The target is a bacterial CbrC family protein.

Target sequence: MRTYKYFDNVKKNAVFTEQACQFCGSKNDCLEGVYFEKNNIESVCVECLAQSKTSVYIPDEIQSKIVRDRIKKVGELSITPPVAWVQSNEWPVCCDDYMKYIGEWEKTDFINQSSHEEYINYFKKLLDKKMLERIDDIETLIEDLGYDSVAYAFRCIYCNKITIVCQDY

Starting binder sequence: MSREDRKELRRMKISAYPFIVNYFRERGIDLTDDDKADLRAILREAAEEAFDEGRENFLGEVRAFFRRQ

A model of the two together, with the target as the first chain:
């Protein structure tokens, strides 16, 4: 399986379809096509995406978060398997580069990653301040992860900081 | 509802929502926040109905509807 700068463990974390790749006909590792630049893309295998047969749509506000080497970094992100965003693309930046997606986290992930630290406090530490300010009931949010609420976990490729992006349907 | 059922239902509605938003974006239409909230409510009900009836390709149904319009 191809490795990615911005996406960890594609087999586990990407969203696949049983529909064959519409560019090469392969049935192996085909990505579901709701996040690509054109809405007539229903299936593209990871290999065809890596060859730029199509690209993932990257909104202008996500591109503008990068200061140096923007064209190269955005280009790399656009051939990275998409995250299954519940609402909109909110790909985080740290150290002037996109963070590496490491999967969806649920309550048990926060318990396991926090060791003996109180897992709610650990969860709060990983959210950006504006997102934390908008959450009325953090315990209820954590319990709803994996249903209508999602916690997308990211790791900085330079400083190893972990950031959680939350969305709800 | 089991954990597996919750994840299946989530998958059904999560993919339909961005497809529709992107359908309009390609046509130069930016939905308002109120329109997006209404859309999610509609898709939640439709996806739950499809799930309860054992329909396995909710995204395909949504695609077909919009591509016929």
């Amino acid at each position: 399986m191809r490795t990615y700068k911005y996406f960890d463990n594609v087999k586990k974390n990407a969203v696949f379809t049983e529909q064959a790749c519409q560019f090469c006909g392969s049935k192996n590792d085909c990505l579901e096509g709701v996040y690509f630049e054109k809405n007539n893309i229903e299936s593209v295998c990871v290999e065809c995406l890596a060859q730029s047969k199509t690209s993932v749509y990257i909104p202008d506000e996500i591109q503008s978060k990068i200061v140096r080497d923007r064209i190269k970094k955005v280009g790399e992100l656009s051939i990275t398997p998409p995250v299954a965003w519940v609402q909109s693309n909110e790909w985080p930046v740290c150290c002037d580069d996109y963070m590496k997606y490491i999967g969806e986290w649920e309550k048990t992930d926060f318990i396991n990653q926090s060791s003996h630290e109180e897992y709610i406090n650990y969860f709060k530490k990983l959210l950006d301040k504006k997102m934390l300010e908008r959450i009325d009931d953090i315990e209820t949010l954590i319990e709803d992860l994996g249903y209508d609420s999602v916690a997308y976990a990211f790791r900085c490729i330079y400083c190893n900081k972990i950031t959680i992006v939350c969305q709800d349907y | 509802m089991s954990r597996e059922d919750r994840k299946e239902l989530r998958r059904m509605k999560i993919s339909a929502y961005p497809f529709i938003v992107n359908y309009f974006r390609e046509r130069g239409i930016d939905l308002t926040d109120d329109d997006k909230a209404d859309l999610r409510a509609i898709l939640r009900e439709a996806a739950e109905e499809a799930f309860d009836e054992g329909r396995e390709n909710f995204l395909g149904e949504v695609r077909a509807f919009f591509r016929r319009q």

Every structure and every change in binding described here comes from computation, not measurement.

## Position 48

Is binding lost with E48A? No, it is predicted to be preserved. The binder's Glu48, on helix 2, makes no lasting contact with the target, and neither does alanine, so this charge seems dispensable. The starting design remains the running best.

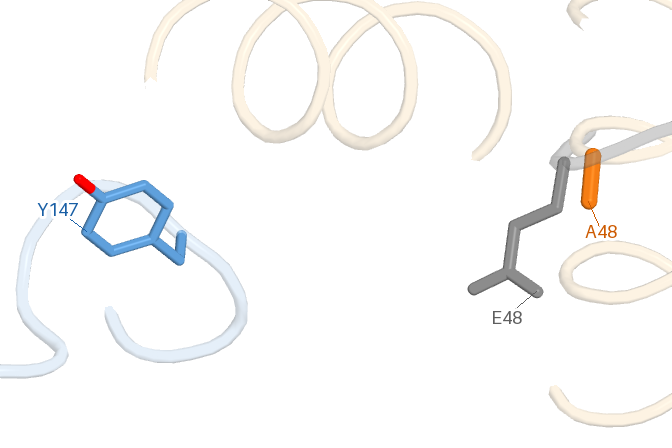
E48A near the target's Tyr147, with the old side chain in gray, the new one in orange and target residues in blue. Each close-up shows one of several predicted models, with close polar atoms joined by dashes; the description keeps to bonds found in a majority of the models.

## Position 26

Can you tell whether E26K damages the interface? Yes, predicted binding suffers. Glu26, on the binder's helix 1, lies against the target's Lys38 and hydrogen-bonds to Asn39, backbone included. Lysine still reaches Asn39 and finds the backbone of the target's Glu37, but leaves Lys38. A positive charge probably suits that lysine's neighborhood less than a negative one, and Glu26 stays.

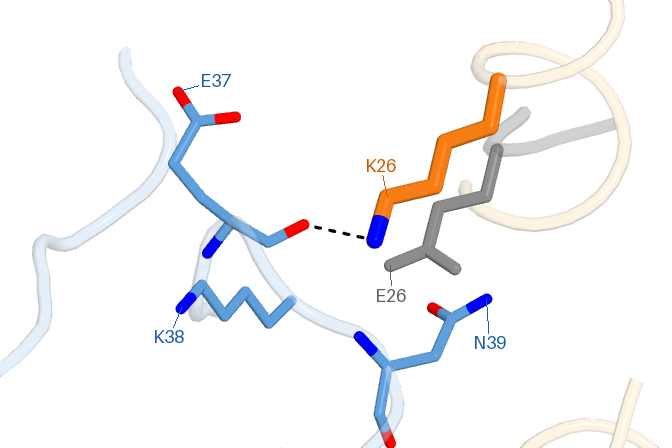
E26K beside the target's Glu37, Lys38 and Asn39.

## Position 48 again

Does E48Q bring stronger binding than the running best? No, predicted binding about matches it. Glutamine, like glutamate, has no steady partner on the target. New hydrogen bonds elsewhere bring no clear benefit, and the mutation is not kept.

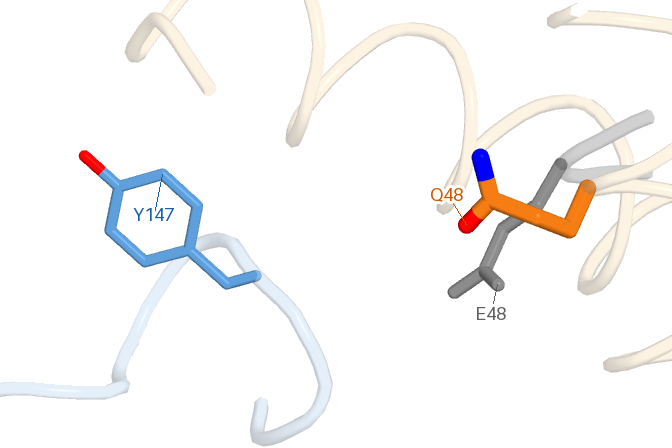
E48Q near the target's Tyr147.

## Positions 18 and 43

Is P18E with L43H harmful or helpful? Harmful, the prediction suggests. Pro18, on the binder's helix 1, rests against the target's Tyr35, whereas glutamate meets the target's Val34 instead. On helix 2, leucine and histidine alike only graze the target's Tyr169. A charge may be unwelcome beside valine, or histidine may disturb the binder's fold; the pair cannot be separated, and both are dropped.

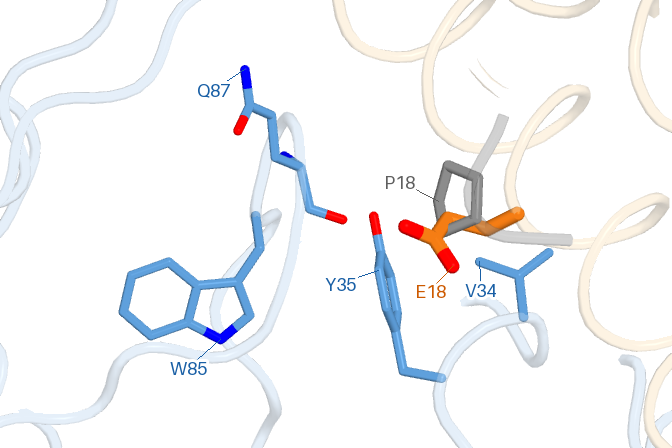
P18E among the target's Val34, Tyr35, Trp85 and Gln87.

## Positions 10 and 59

Would the variant with R10V and L59V be a stronger or a weaker candidate? Weaker, as modelled. Arg10, on the binder's helix 1, forms a salt bridge with the target's Glu104 and leans on its Tyr147. Short, uncharged valine does neither, touching the target's Tyr169 instead. On helix 3, shortening Leu59 gives up the target's Glu32 and Val34. Either loss could explain the result, and both original residues stay.

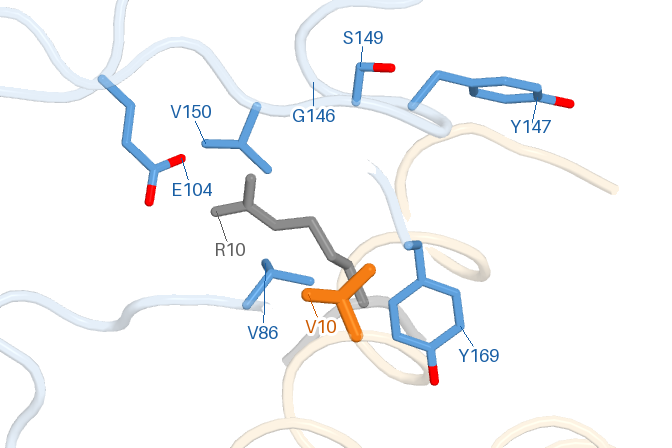
R10V with target residues including Glu104, Tyr147 and Tyr169.

## Position 63

Is binding lost with R63V? Yes, computed binding declines. Arg63, on the binder's helix 3, reaches the target's Glu42, while valine has no lasting contact. The binder's Arg10 also slips off the target's Tyr147. A long, positive side chain seems to suit this acidic spot, so arginine remains.

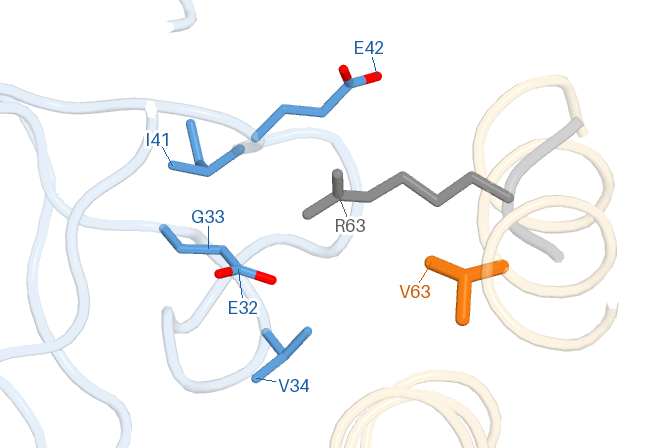
R63V near the target's Glu32, Gly33 and Glu42.

## Positions 9 and 26

Can you tell whether L9K with E26L damages the interface? Yes, binding is expected to suffer. Position 9, on the binder's helix 1, stays off the target with either residue. Leu26 touches the target's Asn39 but loses glutamate's hydrogen bonds and its contact with the target's Lys38. That is a plausible cause, though Lys9 could also unsettle the binder. Neither mutation is kept.

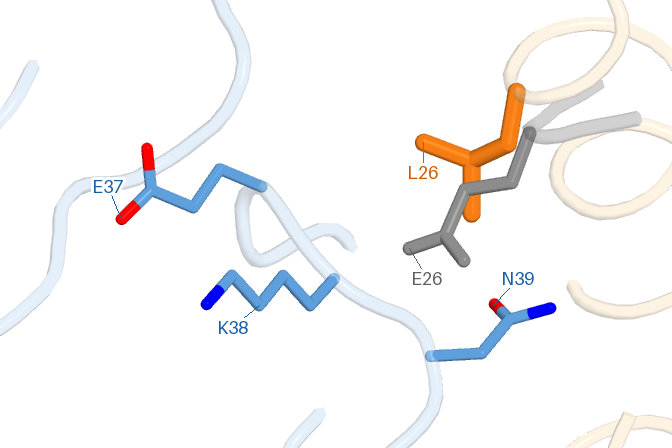
E26L beside the target's Glu37, Lys38 and Asn39.

## Positions 3 and 25

Does R3Y with R25I bring stronger binding than the running best? No, predicted binding weakens. On the binder's helix 1, Tyr3 replaces arginine's salt bridge to the target's Glu106 with a hydrogen bond and close contact. Ile25 loses arginine's hold on the target's Tyr57. Charge may matter at one site and reach at the other, but their shares are unknown. Both arginines stay.

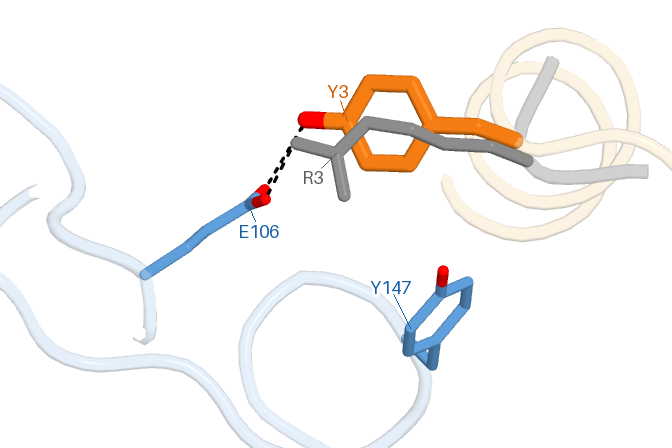
R3Y beside the target's Glu106 and Tyr147.

## Positions 23 and 44

Is Y23F with R44E harmful or helpful? Neither, according to the prediction. On the binder's helix 1, Phe23 settles against the target's Asn39, which tyrosine only brushes. On helix 2, Glu44 gives up arginine's salt bridge to the target's Asp148 and most of its contact with Tyr169, while the binder's Arg40 gains hydrogen bonds to the target's Gln87 and Tyr169. Gains may offset losses, or that bridge may matter little. The running best is unchanged.

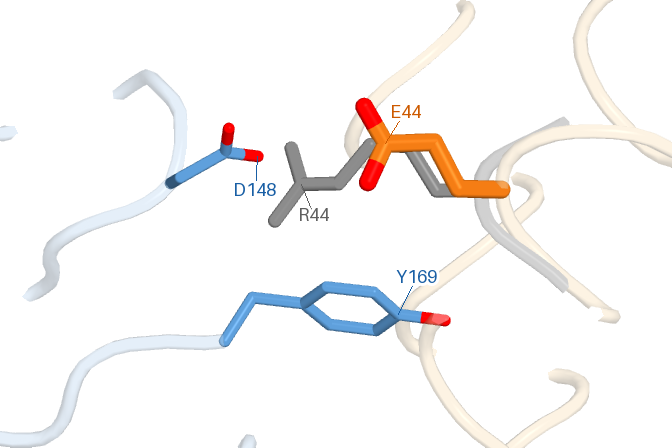
R44E beside the target's Asp148 and Tyr169.

## Position 19

Would the F19D variant be a stronger or a weaker candidate? Much weaker, by prediction. Phe19, on the binder's helix 1, covers the target's Val34; with aspartate, no reliable bound arrangement emerges, so there are no new contacts to compare. Replacing a large nonpolar ring with a small charged group probably removes a key hydrophobic anchor. Phe19 stays.

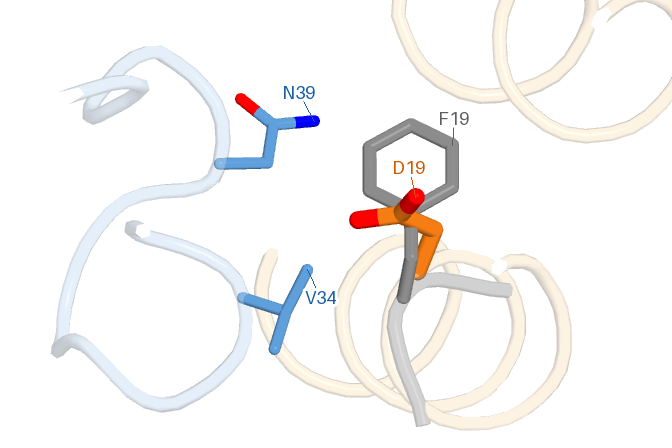
F19D near the target's Val34 and Asn39.

## Position 18

Is binding lost with P18A? No, a gain is predicted. Alanine keeps proline's contact with the target's Tyr35 and adds Val34, while the binder's Arg63 forms a salt bridge with the target's Glu42. Alanine restores the backbone hydrogen bond that proline denies a helix, and its methyl group likely suits this nonpolar patch. The earlier glutamate also removes proline, but brings bulk, charge and a second mutation. P18A is carried into the new running best.

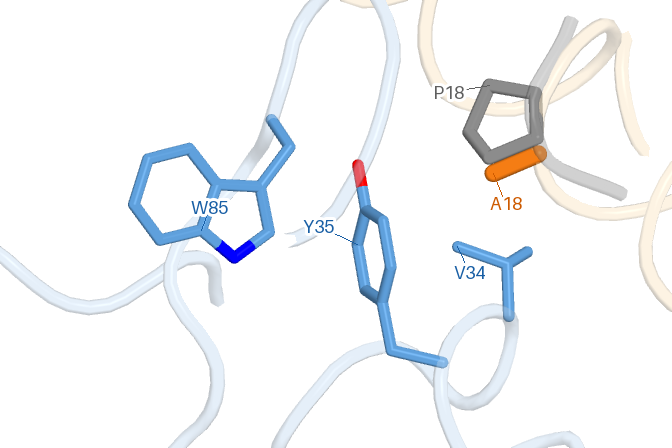
P18A beside the target's Val34, Tyr35 and Trp85.

## Positions 14 and 23

Can you tell whether I14T with Y23L damages the interface? No, it improves predicted binding. On the binder's helix 1, threonine keeps isoleucine's contact with the target's Val86, and Leu23 sits against the target's Asn39, which tyrosine hardly reaches. The binder's Arg10 also gains a hydrogen bond to the backbone of the target's Gly146. Smaller side chains may let the helix seat better, though neither mutation can claim the credit alone. Both join P18A in the running best.

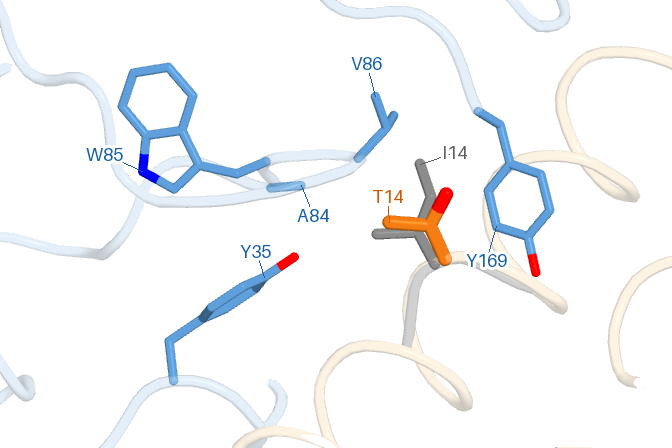
I14T among the target's Tyr35, Ala84, Trp85, Val86 and Tyr169.

## Positions 14 and 43

Does T14I with L43S bring stronger binding than the running best? No, modelled binding weakens. The restored isoleucine touches the target's Tyr35 and Tyr169 as well as Val86, so broader contact is no guarantee of improvement. The binder's Ser43, like leucine, only skims Tyr169. Both variants with a polar residue at 43 fare worse, hinting that leucine supports the fold, but each carries another mutation. Thr14 and Leu43 remain.

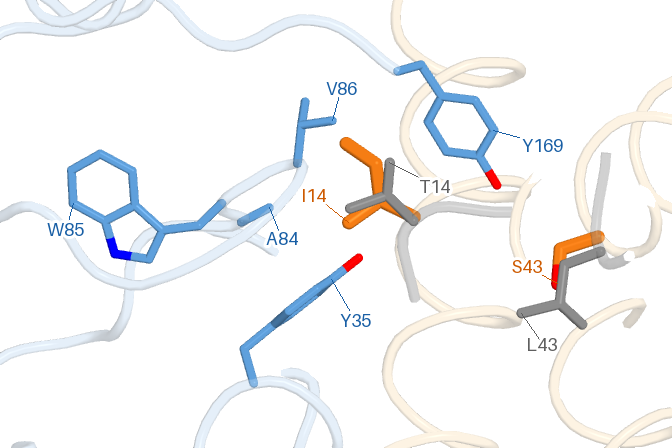
T14I and L43S, with target residues including Tyr35, Val86 and Tyr169.

## Positions 25 and 67

Is R25L with R67H harmful or helpful? Harmful, as computed. In the running best, the binder's Arg25 hydrogen-bonds to the backbone of the target's Phe36 and Glu37 and lies against Tyr57; leucine cannot make those bonds and scarcely reaches the ring. On helix 3, His67 loses arginine's salt bridge to the target's Glu42. The binder's Ala18 and Phe19 also leave the target's Val34. Any of these losses may contribute, and both mutations are dropped.

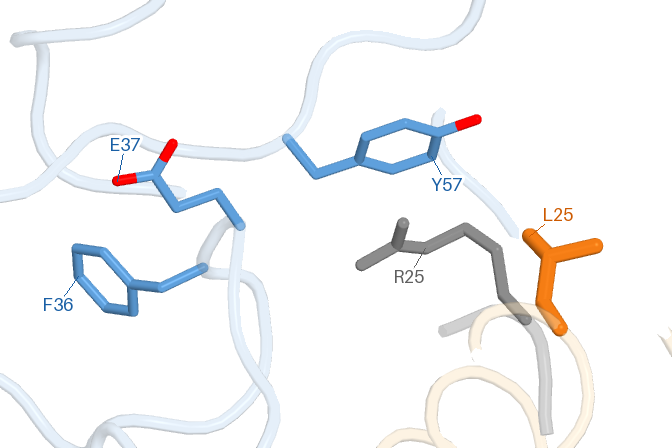
R25L near the target's Phe36, Glu37 and Tyr57.

## Positions 10 and 19

Would the variant with R10Q and F19D be a stronger or a weaker candidate? Far weaker, the prediction says. The binder's Arg10 now lies among the target's Val86, Tyr147 and Val150, bridges to Glu104 and bonds to the backbone of Gly146 and Tyr147. The binder's Phe19 engages the target's Val34 and Asn39. The variant yields no dependable complex. Since F19D alone does the same to the starting design, this says little about glutamine. Neither mutation is kept.

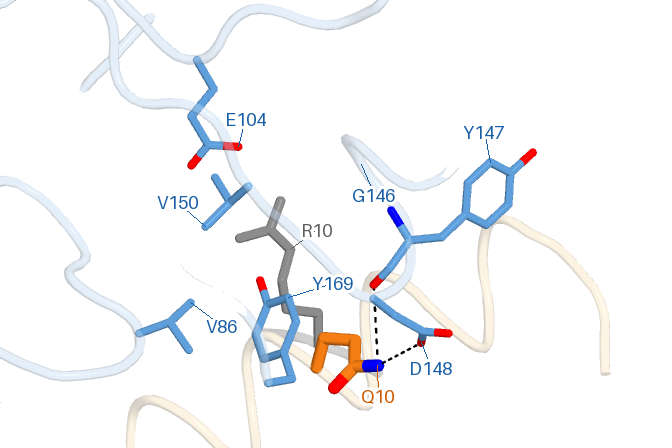
R10Q with target residues including Val86, Glu104, Tyr147 and Val150.

## Position 33

Is binding lost with D33E? No, it is expected to hold. Neither acid at this position on the binder's helix 2 keeps contact with the target, and the charge is the same. Asp33 stays.

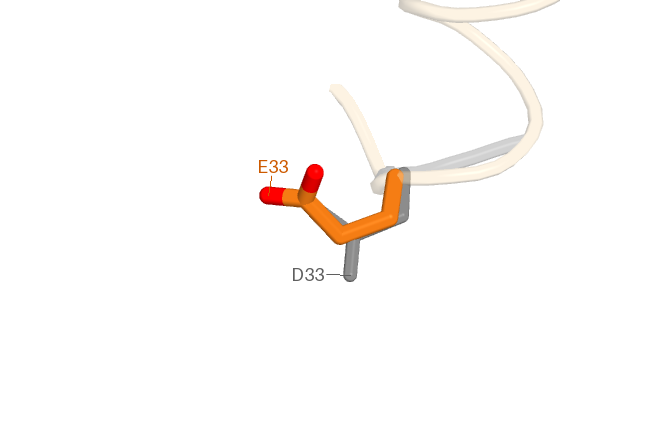
D33E, with no target residue close enough to be drawn.

## Position 15

Can you tell whether S15L damages the interface? No, predicted binding stays about level. Ser15, on the binder's helix 1, hydrogen-bonds to the target's Glu32, while leucine simply rests against it. The binder's Arg63 gains a salt bridge to Glu32 as Leu59 loses touch with it. These exchanges may cancel, and serine is retained.

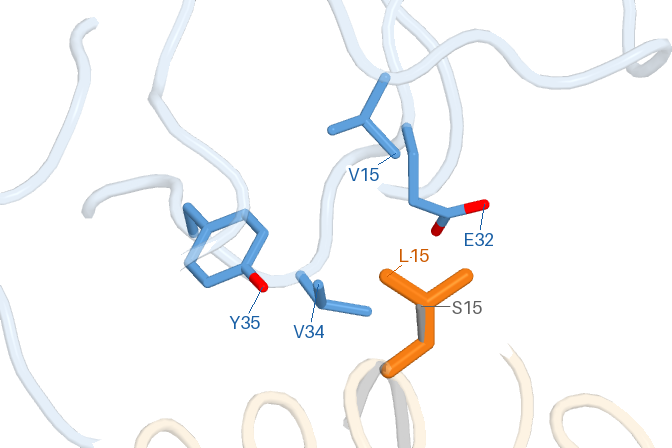
S15L among the target's Val15, Glu32, Val34 and Tyr35.

## What this target wants

The best design carries I14T, P18A and Y23L, and its predicted binding is far better than the start's, with a confidently modelled interface.

Final binder sequence: MSREDRKELRRMKTSAYAFIVNLFRERGIDLTDDDKADLRAILREAAEEAFDEGRENFLGEVRAFFRRQ

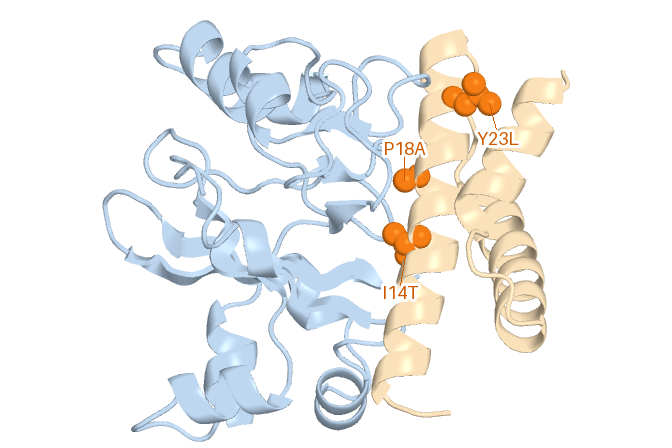
The final complex, with the target in pale blue, the binder in pale orange and side chains that differ from the start as orange spheres.

The predictions favor a binder whose helix 1 carries most of the interface. At its center they favor nonpolar Phe19 and small Ala18 against the target's Val34 and Tyr35. Thr14 by the target's Val86 and Leu23 by its Asn39 are favored as a pair, and Glu26 suits the target's Lys38 and Asn39.

Around that center, long, positive side chains meet the target's acids: the binder's Arg3 and Lys7 at Glu106, Arg10 at Glu104, and Arg63 and Arg67 at Glu42. The binder's Arg25 reaches the target's Tyr57 and nearby backbone, and its Leu59 lies against Val34. Of these, only Arg63 is tested alone. Binder positions 15, 33 and 48 tolerate the substitutions tried.

Above all, the predictions argue against aspartate at binder position 19. They also disfavor lysine at 26, valine at 63 and proline at 18, and, less certainly, replacing the arginines at 3, 10, 25 and 67 or making position 43 polar.